Student: The target is a NUDIX domain-containing protein from Halobacteria, possibly just one domain: MTIEERTREEVDRRLARLKEEFGQFPVVEETAENDPEFFESGVEMVEEGWIGDAGAFVTDDDDRALLIRHESEPEKWGTPGGGHEPGERMAETARREVREETGVDVELTGVFRARRKTAVHADDPDRRFQMLTVWFDGDTREAEIDVGDDEIAEARWFAEPPDRVHDFLEARIVTWAERR

The starting design is a 93-residue minibinder: MEPKFYRFELEVYDDDGKSSKEIVVYIYQDGDGVKAKLEVDGKPSKVYNVPTSSKNPFFIVIKLLMKLGFNPPYVKVSSVDPSNDDDFLDLFR

Modelled complex:
Amino acid sequence: MTIEERTREEVDRRLARLKEEFGQFPVVEETAENDPEFFESGVEMVEEGWIGDAGAFVTDDDDRALLIRHESEPEKWGTPGGGHEPGERMAETARREVREETGVDVELTGVFRARRKTAVHADDPDRRFQMLTVWFDGDTREAEIDVGDDEIAEARWFAEPPDRVHDFLEARIVTWAERR
Amino acid sequence: MEPKFYRFELEVYDDDGKSSKEIVVYIYQDGDGVKAKLEVDGKPSKVYNVPTSSKNPFFIVIKLLMKLGFNPPYVKVSSVDPSNDDDFLDLFR
Repeated sequence: MTIEERTREEVDRRLARLKEEFGQFPVVEETAENDPEFFESGVEMVEEGWIGDAGAFVTDDDDRALLIRHESEPEKWGTPGGGHEPGERMAETARREVREETGVDVELTGVFRARRKTAVHADDPDRRFQMLTVWFDGDTREAEIDVGDDEIAEARWFAEPPDRVHDFLEARIVTWAERR
Repeated sequence: MEPKFYRFELEVYDDDGKSSKEIVVYIYQDGDGVKAKLEVDGKPSKVYNVPTSSKNPFFIVIKLLMKLGFNPPYVKVSSVDPSNDDDFLDLFR
């Protein structure tokens, strides 16, 4: 079985499990070319068991939103999240990354967006693999922030939308803000 | 001998390919682990420890970019410059 077939089946299986657990959610499909050595590095990650990344839009009992900004892009706020580790379900990735980046323990309540991304070798269009990103919704009763990761410039609870967010989060911020 | 340092010049595009950032990544393998530093549109970062056993510098760059919130982005390589010049140590202070 090719790596494309294996990763497609793995992404399909993970999406089906999420839909059974959390209900229906939008799935966007995207394709990107990578230069050959980055493509081959992605293949190496897949062979070790990596399949993508996950994060969560987390609210507390006061309906504040937990957002972070990275040292590398301090002008934009986003959700906590990061790379899948071999052996994890996507929900486990999201909970781990939220805890690592913010110190907060999240209870996941839904999925607001997923992305199936196909990587294509820039010199050989028949060489491909798929990846999955999952953005969860979640809540917490434990609002104390404790940033332990040095790549995180700040984690903060927002009662109102911040000035700028990453593009993937814009619609979710609007929905959250309208519900208040 | 395997290089101690790498300098990558990268163009990192968003998912629709309409905009990009210029990212320079510096990698140092110090025997116990991997350290990396980057410049995003010319602005330097702090030094990061990259938790990987891989010696493949392209793999290290992908892990670093993902850790920093760049979901597996579309990446074009402008240059890759391996080095054993210890003057590069100044970047990691």

What is the site like?

Tutor: The target offers a helical face with F38, S41 and M45, nearby W50, F129 and M131, and acidic loops carrying E71, E73, D150 and E151. All structures and outcomes here are computed by structure prediction, and real binding may differ. Each mutant is compared with the template, the best binder so far.

Student: Which direction does predicted binding move with F58R+K67A+P73D?

Tutor: Sharply downward. The binder's helix loses F58, which lies against target E37 and F38, and K67, which pairs with target E151. Loop residue P73 only grazes the target. The mutant cannot be placed reliably, and no single substitution can be blamed.

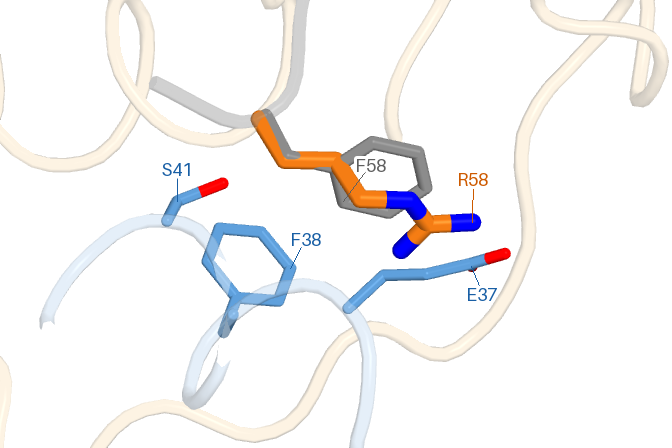
F58R, overlaid on the earlier pose beside target E37, F38 and S41, with the old side chain gray, the new orange and the target blue. In every panel, a dashed line is a polar contact in that particular model; only those that persist from model to model count as bonds in the text.

Student: Would the binder be expected to bind better or worse after I62Y?

Tutor: Better. On the binder's helix, I62 touches target F38, S41 and M45. Tyrosine keeps these and also reaches G42, so its ring probably fills space left by the glycine. This becomes the template.

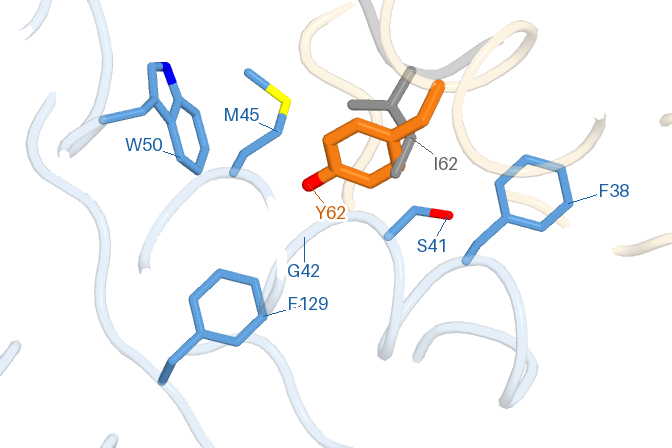
I62Y with target F38, S41, G42 and M45.

Student: Before I order D15E+F70S, is it predicted to hurt binding?

Tutor: Yes, it is. In the binder's loops, E15 keeps the salt bridge to target R115 but loses the one to K117 and sits near like-charged E30. Serine gives up F70's packing against target S72 and E73. Either could contribute.

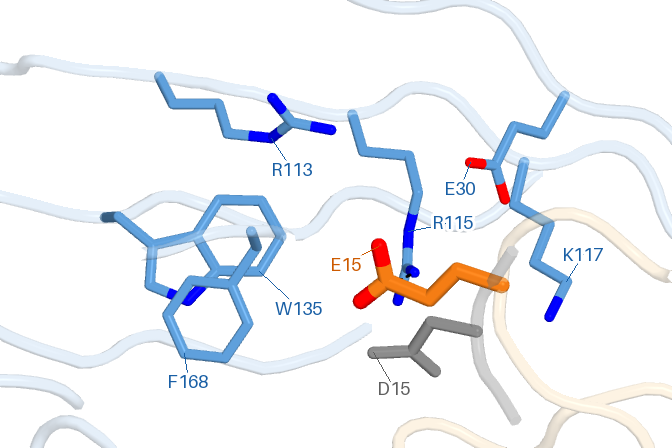
D15E with target E30, R115 and K117.

Student: Does F58M+F70L strengthen the modelled hold on the target?

Tutor: No, it gets much weaker, and no dependable pose emerges. Both replacements are hydrophobic, so the binder may need a ring against target E37 and F38, against S72 and E73, or both.

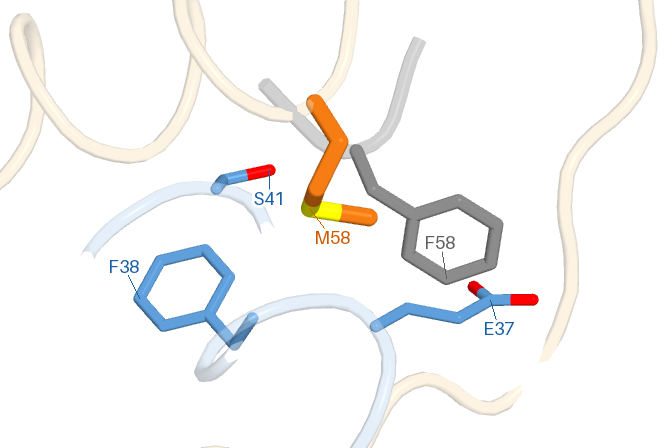
F58M with target E37, F38 and S41.

Student: Pick the word for the predicted binding of F59V+V75R: stronger or weaker?

Tutor: Weaker. The binder's F59 spans target S41, E44 and M45, whereas valine reaches only S41. In the loop, V75 rests on target F38 and hydrogen-bonds to N34 through its backbone; arginine loses both and merely brushes D35.

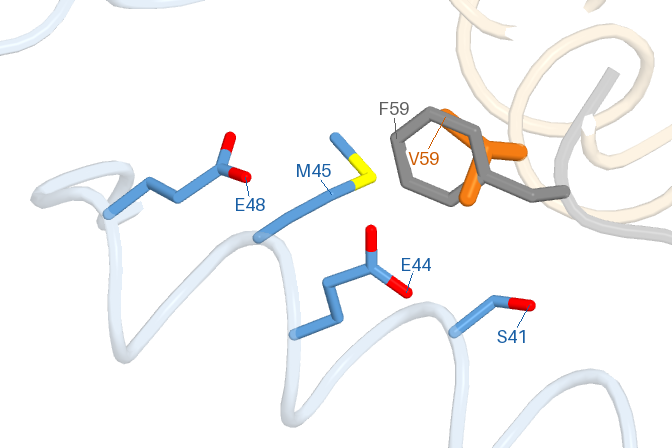
F59V with target S41, E44 and M45.

Student: Imagine the template with only D15E+Y74L changed. How would its predicted affinity compare?

Tutor: Higher, so both carry forward. Binder E15 keeps the salt bridge to target R115, and its backbone hydrogen-bonds to K117. Loop residue L74 touches target A32, as tyrosine did. D15E also appeared in a losing mutant, so its own contribution is unclear.

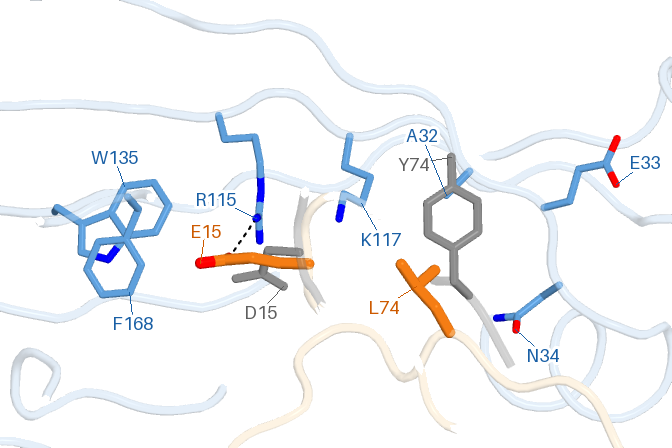
D15E and Y74L with target A32, R115 and K117.

Student: Which way does predicted binding go with Y48F+G69S+V75I?

Tutor: Far downward. Binder F48 still lies against target D150 and E151, I75 still meets F38, and S69 loses glycine's faint touch on H70. But the binder shifts, losing hydrogen bonds to target K117, D150 and S72. These modest loop changes may together disturb its seating.

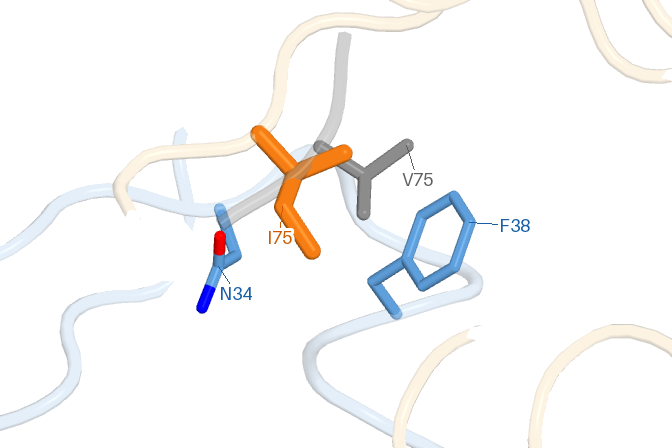
V75I with target N34 and F38.

Student: Should I expect better or worse binding after L10Y+N71L?

Tutor: Much worse. On the binder's first strand, Y10 keeps leucine's contact with target F38. Loop residue N71 touches target D53 and hydrogen-bonds to R115 through its backbone, while leucine only skims K117. The pose moves, perhaps because leucine suits these charged surroundings poorly or tyrosine is too bulky.

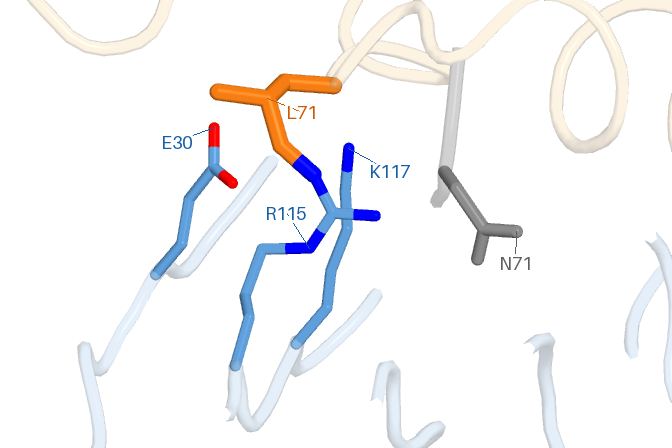
N71L, with the old binder overlaid on the new pose, near target E30, R115 and K117.

Student: Before V61M goes on the order sheet, does it hurt predicted binding?

Tutor: Yes, badly. Methionine on the binder's helix touches target F38 just as valine does, but binder L10 loses its contact with that ring. The longer side chain may crowd a snug spot.

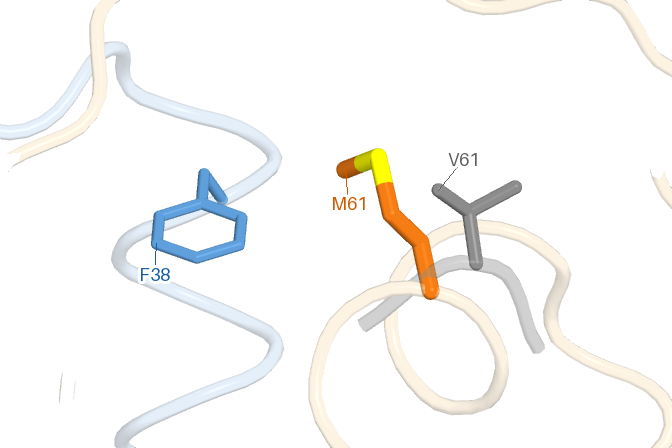
V61M with target F38.

Student: Is M66H+V77N expected to strengthen the binder's hold?

Tutor: Yes, and it becomes the template. Binder M66 lies against target M45 and W50; histidine keeps W50 and hydrogen-bonds to D53, plausibly suiting a spot where aromatic and acidic groups meet. Strand residue 77 gives up target F38 and barely reaches D35, while binder F8 picks up F38. Binder E15 switches to target K76 and H166.

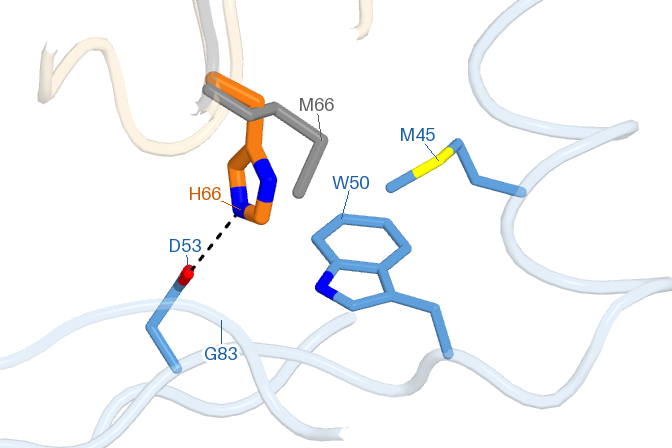
M66H with target M45, W50 and D53.

Student: Stronger or weaker: which describes the prediction for P73I?

Tutor: Much weaker. Isoleucine keeps the binder loop's backbone hydrogen bond to target N34 and adds packing on K117, A119 and M131. However, binder E15 loses target K76 and H166, and binder F8 leaves F38. In this setting, the local gain apparently costs too much elsewhere.

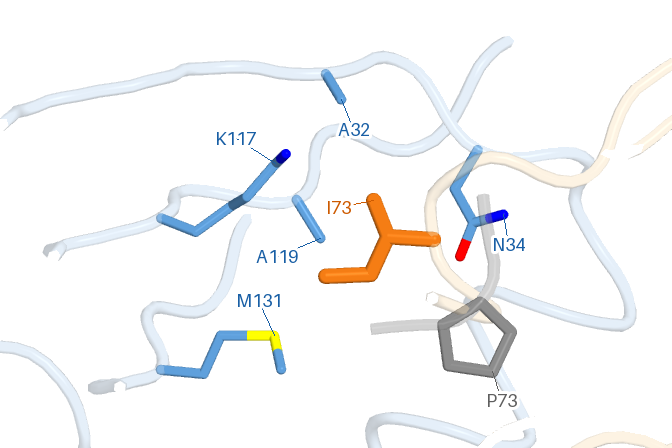
P73I, with the old binder overlaid on the new pose, near target N34, K117, A119 and M131.

Student: Suppose a binder differs from the template only by Y62S+P73N+L74Y. How does its expected affinity compare?

Tutor: It is lower. Binder N73 gains target W50, F129 and M131, and Y74 adds a hydrogen bond to target E30. But serine hardly touches the target helix that Y62 covers, a likely cost given the earlier gain from I62Y. Binder E15 also leaves target K76 and H166.

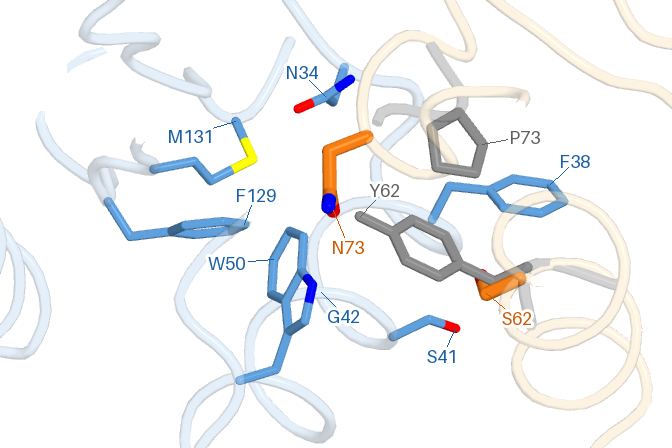
Y62S and P73N with target F38, S41, W50, F129 and M131.

Student: Where does N77I move predicted binding?

Tutor: Steeply down. Isoleucine restores what valine had: packing on target F38 and a backbone hydrogen bond to D35. Yet binder F8 loses F38, and binder E15 trades target K76 and H166 for R115. Asparagine may therefore help by allowing a better overall fit.

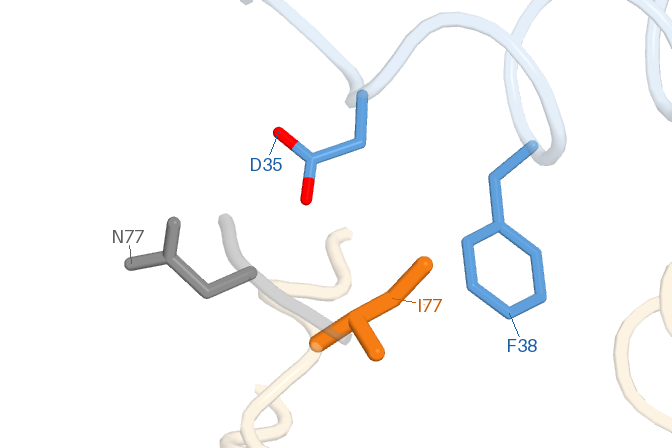
N77I with target D35 and F38.

Student: Is binding expected to be better or worse with V75F?

Tutor: Far worse. The binder's V75 has backbone hydrogen bonds to target N34 and D35. Phenylalanine still touches target F38 but loses those bonds, and the pose shifts. The ring is probably too large for this loop to stay close.

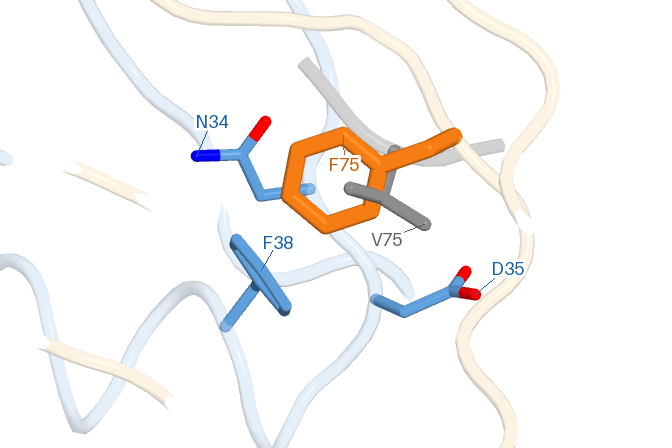
V75F with target N34, D35 and F38.

Student: If I order E15D+H66N+P73F, should I expect binding to suffer?

Tutor: Yes, severely. The binder's shorter D15 loses target K76 and H166, and N66 loses histidine's hydrogen bond to D53. F73 reaches target A119, F129 and M131 but drops the backbone bond to N34. All three could share the blame.

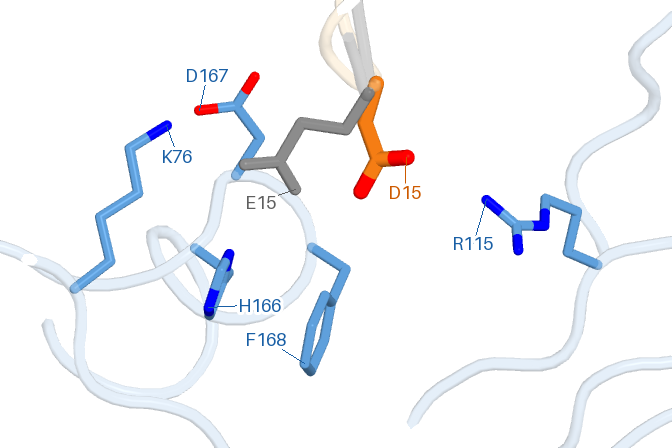
E15D with target K76, H166 and D167.

Student: Does F59K tighten the predicted hold?

Tutor: No, it loosens it. Lysine forms salt bridges with target E44 and E48, but gives up the ring's packing on S41 and M45, and binder E15 again leaves target K76 and H166. Exposed charge pairs seem a poor exchange for that packing.

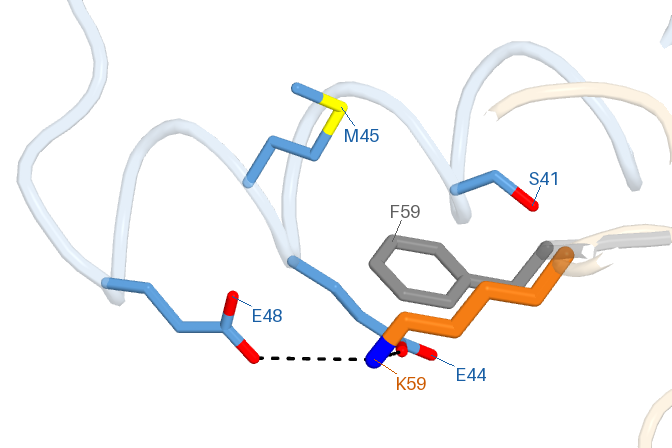
F59K with target S41, E44, M45 and E48.

Student: And for K43R+N71D+P73I, is predicted binding stronger or weaker?

Tutor: Stronger. In the binder's loops, R43 hydrogen-bonds to the backbone of target S72 and touches P74, where lysine had no lasting contact. D71 trades target D53 and R115 for a salt bridge with K117. I73 packs on target A119, F129 and M131, this time with binder E15 still anchored. Since P73I alone is much worse, one or both partners evidently change the balance.

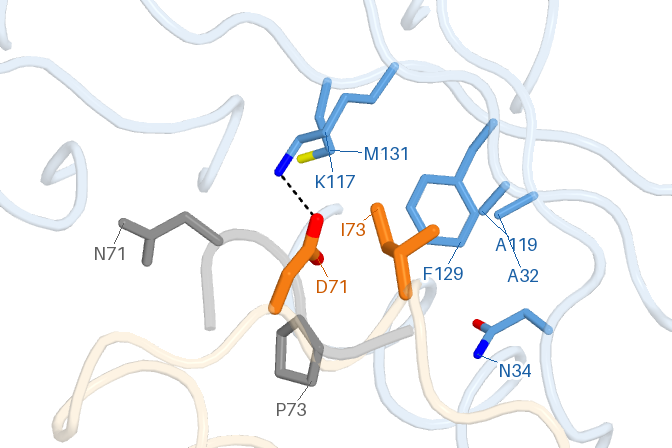
P73I and N71D, with the old binder overlaid on the new pose, near target K117, A119, F129 and M131.

Student: Which design is best overall?

Tutor: That one, carrying D15E+K43R+I62Y+M66H+N71D+P73I+Y74L+V77N. It is predicted to bind far better than the start, with a confidently modelled interface: MEPKFYRFELEVYDEDGKSSKEIVVYIYQDGDGVKAKLEVDGRPSKVYNVPTSSKNPFFIVYKLLHKLGFDPILVKNSSVDPSNDDDFLDLFR

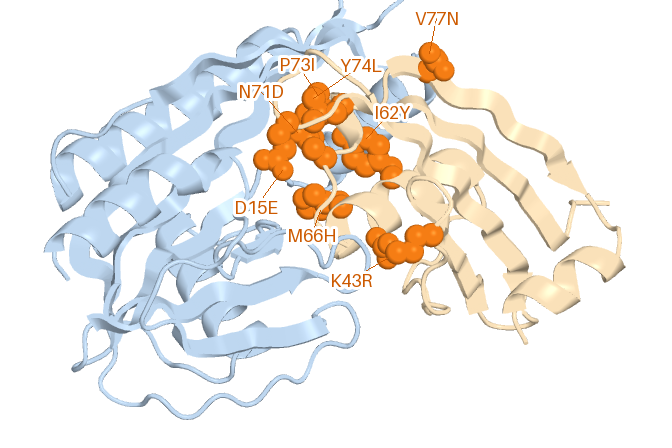
The final complex, with the target pale blue, the binder pale orange and side chains that differ from the start as orange spheres.

Student: So what does this target want from a binder?

Tutor: The predictions favor aromatic side chains at binder positions 58, 59 and 62, covering the target helix around F38, S41 and M45, with compact valines at 61 and 75 beside F38. The binder's backbone around 75 should stay bonded to target N34 and D35.

Around that core, they favor binder H66 against target W50 and D53, E15 reaching target K76 and H166, and N77 over isoleucine. The best design also keeps binder F70 against target S72 and K67 paired with target E151. Binder I73 on the target's A119, F129 and M131 patch is favored only as tried with R43 and D71.

They argue against enlarging 61 or 75, shrinking 62, replacing the ring at 59 with a charge, and gaining local contacts at the expense of the binder's fit elsewhere.